Antibody Fv variants against a bacterial metallothionein

Target, bacterial metallothionein: MDNIELESELTCPECGHQVVETMPVDRCQFYYECEGCGALLRPKPGDCCVFCSFGTVPCPPIQQARAEGREGGCCS

Starting Fv, with VH and VL each numbered sequentially: VH: QVQLVQSGAEVKKPGASVKVSCKAFGYIFTWYVMHWVRQAPGQGLEWVGWINPMGGLTNYAQKFQGRVTMTRDTSISTAYMELSRLRSDDTAVYYCAREDGDEVYDLAMGYWGQGTMVTVSS VL: DIQMTQSPSSVSASVGDRVTIACRASQSIRNYLNWYQQRPGKAPQLLIYAASTLESGVPSRFSGSGSGTDFTLTINSLQPEDFATYYCQQSSSIRATFGGGTKLEIK

All structures and binding outcomes here were predicted from modelled interfaces, and none was measured.

1. Bottom line on VH Val104 to Leu with VH Asp106 to Asn: improved predicted binding over the start. In CDR-H3, Leu104 lay against target Pro13 as valine had, while position 106 lost its charge and still had no lasting contact. VH Trp50 lost its hydrogen bond to target Tyr31, and VH Asn52 loosened from target Phe30. These contacts did not explain the gain. The mutant became the running best, carrying both replacements forward.

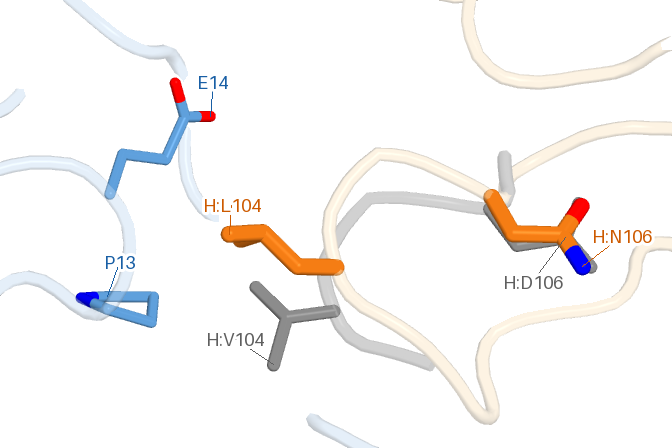
VH Val104 to Leu and VH Asp106 to Asn, with old side chains gray, new ones orange, and target Pro13 and Glu14 blue. Here and below, any dashes link polar atoms that lie close in one sampled model; the text counts only contacts that most of the models share.

2. Expected effect on affinity, VH Met54 to Arg with VH Leu104 to Val: strongly detrimental. Met54 in CDR-H2 had rested on target Gly46 and Cys48, and Leu104 on target Pro13, but the mutant could not be placed reliably. Since valine had been tolerated in the start, a charge in methionine's place seemed the likelier cause, though it was not tested alone. Neither replacement was kept.

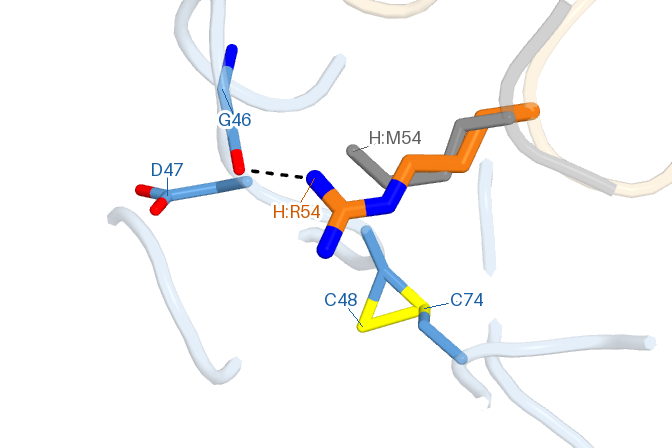
VH Met54 to Arg, with target Gly46, Asp47, Cys48 and Cys74.

3. VH Gly101 to Val with VL Ala96 to Phe was a predicted loss for binding. Gly101 in CDR-H3 had grazed target Pro45, whereas valine found no stable partner, and neither residue at CDR-L3 position 96 had one. VH Trp50 and Asn52 regained their starting contacts, and VH Tyr105 shifted from target Glu14 to Phe54. No clear cause emerged, and the running best stood.

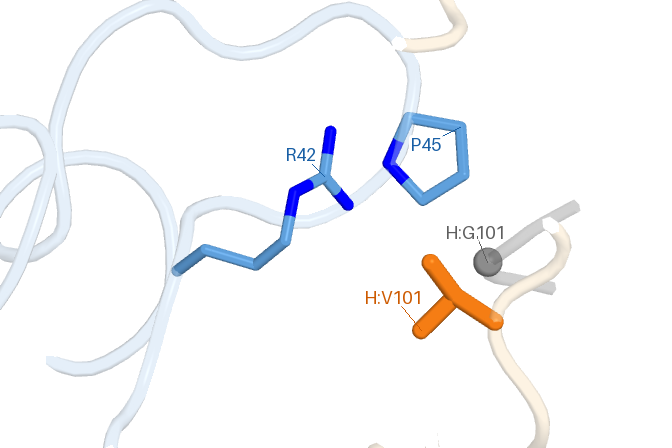
VH Gly101 to Val, with target Arg42 and Pro45.

4. Bottom line on VL Ser92 to Phe: much poorer predicted binding. The CDR-L3 serine had only brushed target Leu40, and phenylalanine left the binding mode uncertain. There may have been too little room for a ring. Serine stayed.

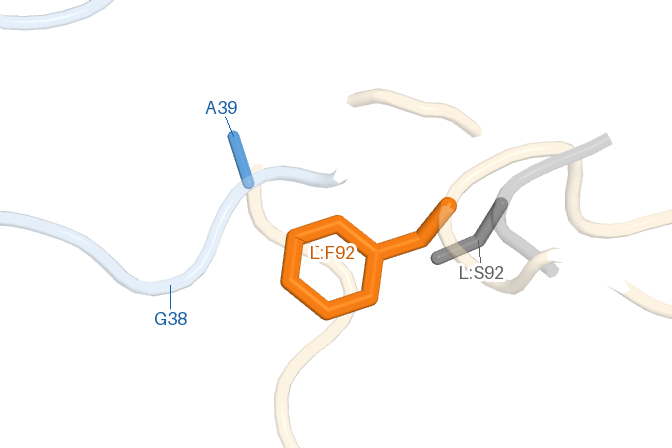
VL Ser92 to Phe, with target Gly38 and Ala39.

5. Computed effect on affinity, VH Asp102 to Glu with VL Ile94 to Leu: detrimental. The longer acid in CDR-H3 still only skimmed target Pro45, and leucine in CDR-L3 met target Tyr31 as isoleucine had. VH Val33 and Asn52 even closed in on target Phe30, so the contacts left the decline unexplained. Both replacements were dropped.

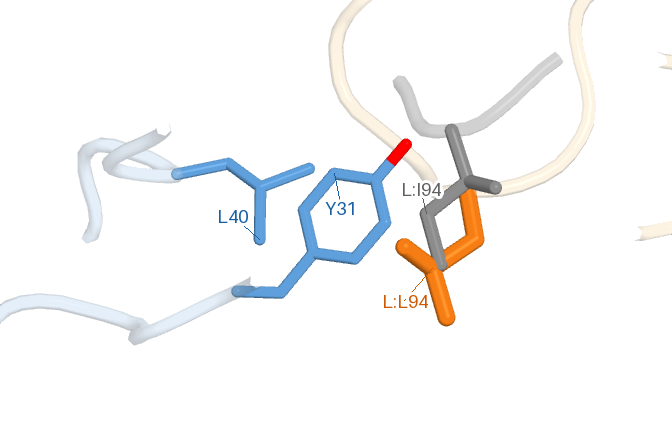
VL Ile94 to Leu, with target Tyr31 and Leu40.

6. VH Gly101 to Phe with VH Asp102 to Trp was a large loss for modelled binding. Both original residues had lightly touched target Pro45, and the mutant gave no dependable complex. Adjacent aromatics may have crowded the interface or reshaped CDR-H3. The running best was unchanged.

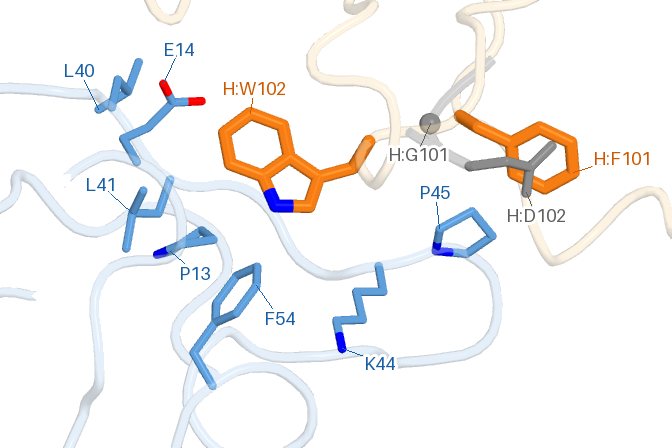
VH Gly101 to Phe and VH Asp102 to Trp, with target residues including Lys44, Pro45 and Phe54.

7. Bottom line on VH Asn52 to Phe with VL Arg30 to Ile: predicted binding about the same. In CDR-H2, phenylalanine turned a glancing contact with target Phe30 into real packing. In CDR-L1, isoleucine lay on target Gly38, giving up arginine's salt bridge to Glu14, hydrogen bond to the Cys37 backbone and contact with Ala39. VH Val33 replaced VH Trp50 against target Phe30, while VH Glu99 and Leu104 gained packing with target Arg42 and Phe54, respectively. New packing perhaps offset the lost polar bonds. The pair was not carried forward.

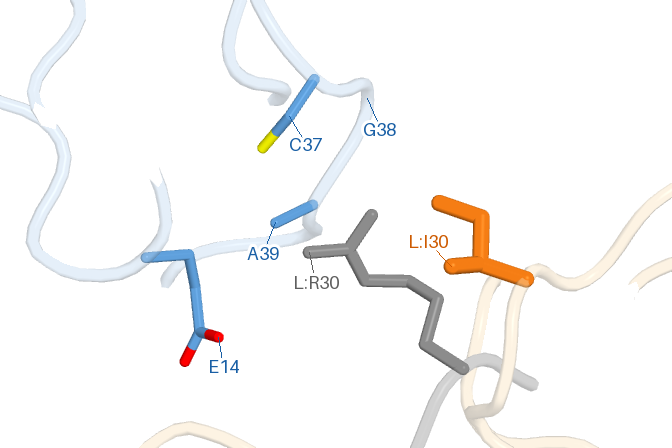
VL Arg30 to Ile, with target Glu14, Cys37, Gly38 and Ala39.

8. Predicted effect on affinity, VH Gly101 to Ile: beneficial. Where glycine had scarcely reached target Pro45, isoleucine leaned on target Arg42, which also gained a hydrogen bond with the VH Trp31 backbone. At target Phe30, VH Val33 and Asn52 took over from VH Trp50 and Leu57. Isoleucine plausibly covered the nonpolar stem of the arginine, which the shorter valine of mutant 3 had not engaged. This became the running best.

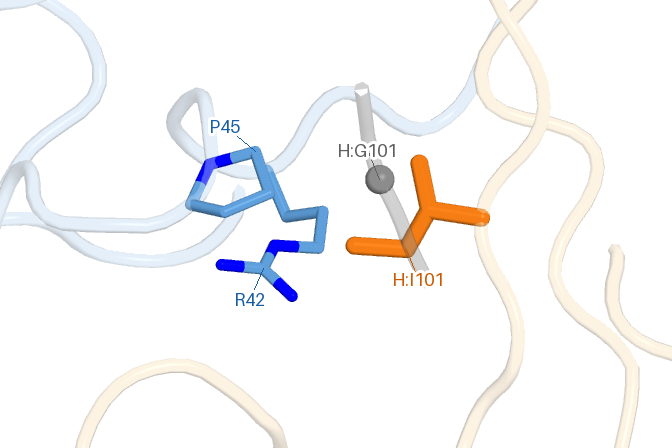
VH Gly101 to Ile, with target Arg42 and Pro45.

9. VH Glu99 to Asp was a severe loss for predicted binding. The CDR-H3 glutamate had lain along target Arg42 and formed a salt bridge with it, and with aspartate no trustworthy arrangement emerged. The charge was unchanged, which suggested that the bridge needed glutamate's extra methylene for reach. Glu99 was retained.

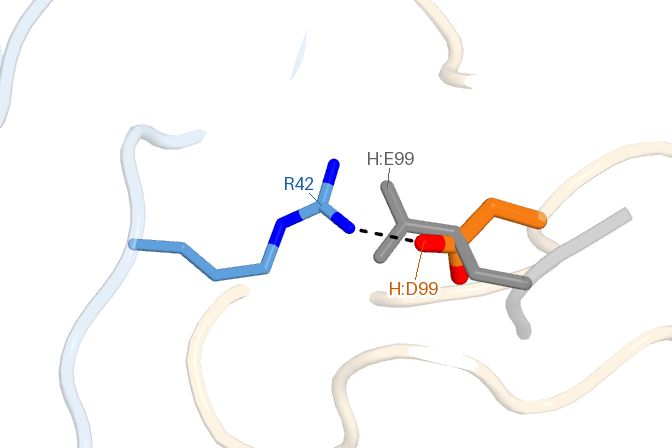
VH Glu99 to Asp, with target Arg42.

10. Bottom line on VH Leu104 to Pro with VL Arg30 to Leu: greatly improved predicted binding. Leu104 had by now only grazed target Glu14, whereas proline nestled against target Pro13 and Phe54 and made a main-chain hydrogen bond with the Arg42 backbone. VL Leu30 exchanged arginine's bonds to target Glu14 and Cys37 for contact with Gly38. VH Tyr105 picked up target Leu41, and VH Met54 left target Cys74. Proline's rigid ring may have held CDR-H3 in a fitting shape, although the paired change left its share uncertain. Both replacements entered the running best.

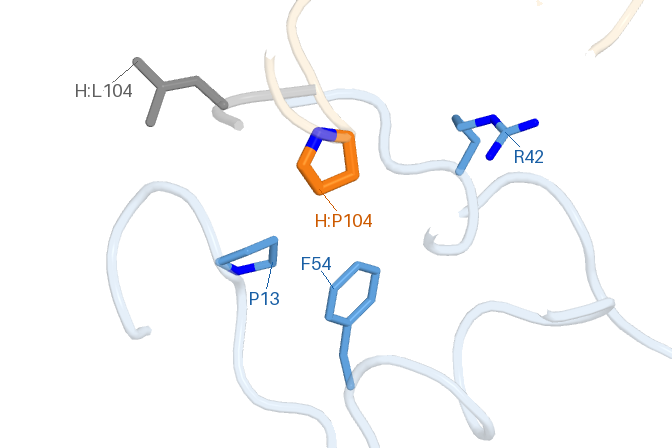
VH Leu104 to Pro, with the old binder laid onto the new pose beside target Pro13, Arg42 and Phe54.

11. Expected effect on affinity, VH Ile101 to Tyr with VL Leu30 to Arg: strongly detrimental. Tyrosine left target Arg42 for Pro43, Lys44 and Pro45. VL Arg30 traded target Gly38 for the Cys37 backbone bond without recovering the salt bridge. VH Trp31 and Pro104 lost their backbone bonds to target Arg42, and the proline also lost target Pro13. Renewed CDR-H2 packing with target Phe30 and Cys74 apparently could not compensate. The mutant was set aside.

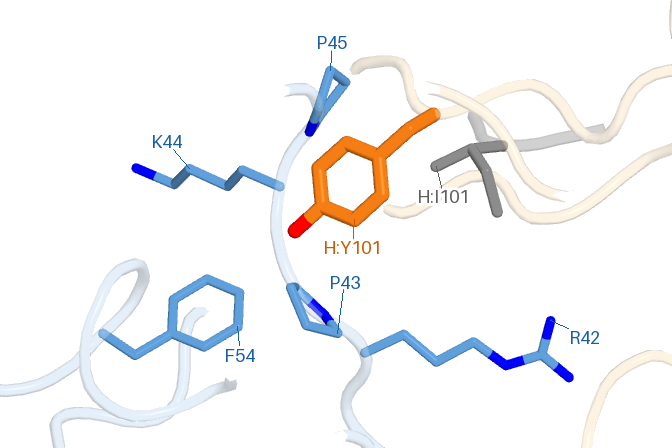
VH Ile101 to Tyr, with target Arg42, Pro43, Lys44, Pro45 and Phe54.

12. VH Tyr32 to Trp with VL Tyr32 to Ile was a large loss for computed binding. The CDR-H1 tyrosine had covered target Pro45, and the CDR-L1 tyrosine target Ala39. The mutant's position on the target was uncertain. Either the larger ring in VH or the missing ring in VL could have spoiled the fit, and both tyrosines stayed.

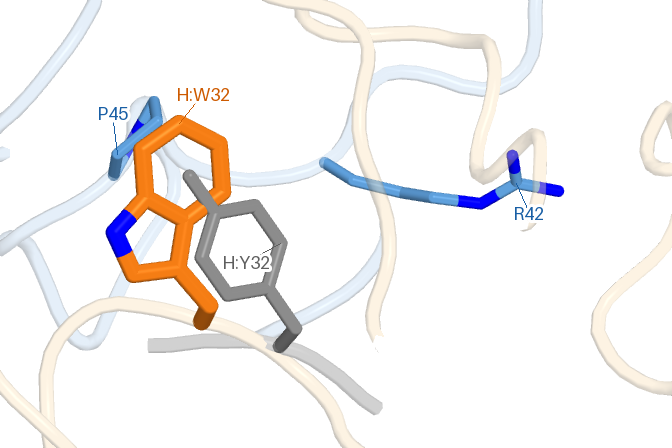
VH Tyr32 to Trp, with target Arg42 and Pro45.

13. Bottom line on VH Ile101 to Trp: much poorer predicted binding. Tryptophan left target Arg42, spread over Pro43, Lys44, Pro45 and Phe54, and hydrogen-bonded to the Pro43 backbone. VH Trp50 and Leu57 returned to target Phe30, and the VL Ser93 backbone bonded to target Arg42. However, VH Trp31 and Pro104 again lost their bonds to that arginine, and the proline came off target Phe54. Together with mutants 6 and 11, this suggested that a ring at 101 disrupted more than it added. Isoleucine was kept.

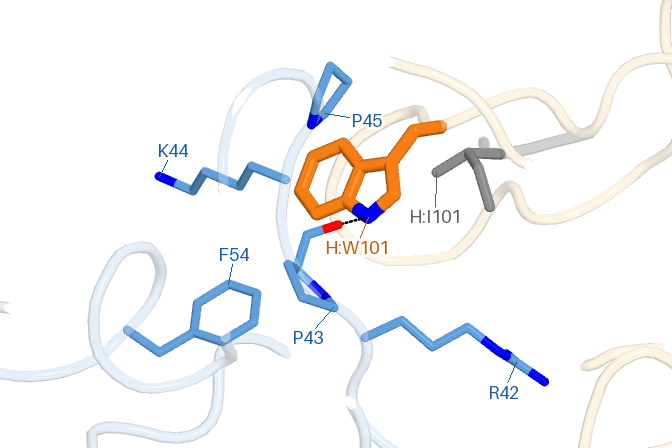
VH Ile101 to Trp, with target Arg42, Pro43, Lys44, Pro45 and Phe54.

14. Modelled effect on affinity, VH Gly55 to Ile with VH Leu107 to Phe: strongly detrimental. CDR-H2 position 55 went from brushing target Cys75 and Ser76 to resting on Cys74. In CDR-H3, Phe107 met target Arg42 as leucine had, but VH Trp31 and Ile101 lost their hold on it, and VL Ile94 left target Leu40. VH Leu57 gained target Phe30, and VH Tyr105 a hydrogen bond to target Glu14. Crowding at the arginine was a possible cause, though neither replacement was isolated. Neither was kept.

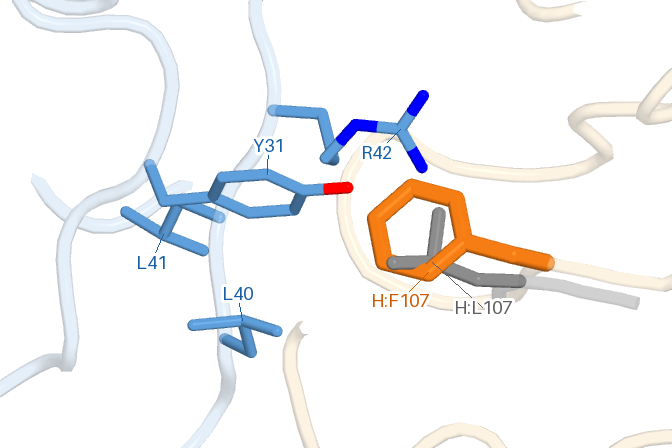
VH Leu107 to Phe, with target Tyr31, Leu40, Leu41 and Arg42.

15. VH Pro104 to Lys was a predicted loss for binding. Packing with target Pro13 and Phe54 and the backbone bond to Arg42 gave way to a faint touch on Glu14. A flexible, charged chain appeared to suit this nonpolar patch less well than proline, which remained.

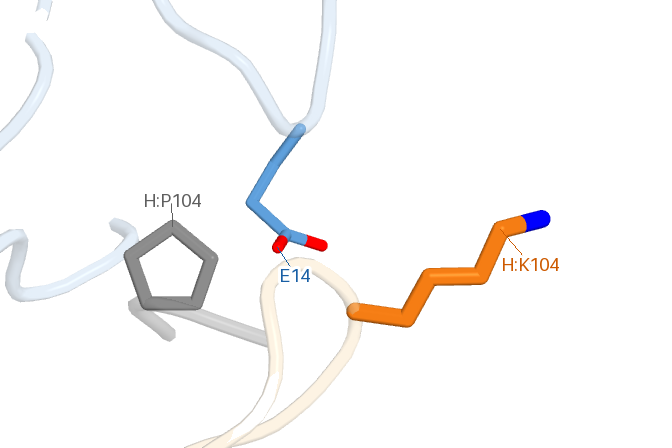
VH Pro104 to Lys, with the old binder laid onto the new pose beside target Glu14.

16. Bottom line on VL Leu30 to His with VL Ile94 to Met: poorer predicted binding. Histidine kept target Gly38 and added packing and a backbone hydrogen bond at Cys37, while methionine preserved the contacts with target Tyr31 and Leu40. VH Met54 gained target Cys74 and VH Ile101 gained target Pro45, but VH Pro104 slipped off target Pro13, which may have outweighed the additions. The running best stood.

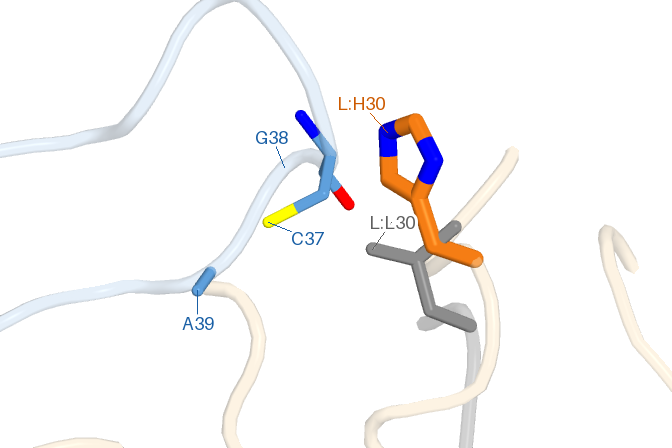
VL Leu30 to His, with target Cys37, Gly38 and Ala39.

The overall best was mutant 10, predicted to bind far better than the start. It carried VH Gly101 to Ile, VH Val104 to Pro, VH Asp106 to Asn and VL Arg30 to Leu, and its interface was modelled with confidence.

Final Fv: VH: QVQLVQSGAEVKKPGASVKVSCKAFGYIFTWYVMHWVRQAPGQGLEWVGWINPMGGLTNYAQKFQGRVTMTRDTSISTAYMELSRLRSDDTAVYYCAREDIDEPYNLAMGYWGQGTMVTVSS VL: DIQMTQSPSSVSASVGDRVTIACRASQSILNYLNWYQQRPGKAPQLLIYAASTLESGVPSRFSGSGSGTDFTLTINSLQPEDFATYYCQQSSSIRATFGGGTKLEIK

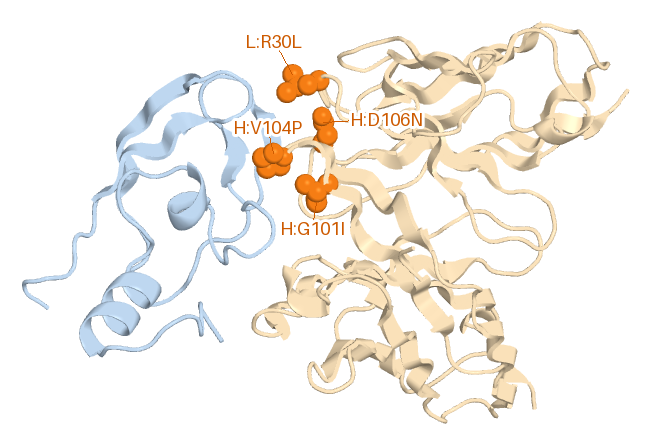
The final complex, with the target pale blue, the binder pale orange and side chains that differ from the start as orange spheres.

Above all, the predictions favored a binder that enclosed target Arg42, using a full-length glutamate at VH 99, aliphatic side chains at VH 101 and 107, and backbone hydrogen bonds from VH Trp31 and Pro104. They preferred proline at VH 104 against target Pro13 and Phe54. Around that core, the favored design had aromatic VH Trp31 and Tyr32 over target Pro45, VH Met54 on target Gly46 and Cys48, VH Trp50 and VL Ile94 on target Tyr31, and VL Tyr32 on target Ala39. Leucine served at VL 30, with no salt bridge required. The predictions disfavored a shorter acid at VH 99, lysine at VH 104, rings at VH 101 or VL 92 and, less certainly, arginine at VH 54 or a ring at VH 107. Extra contacts elsewhere did not rescue predicted binding when the grip on target Arg42 loosened.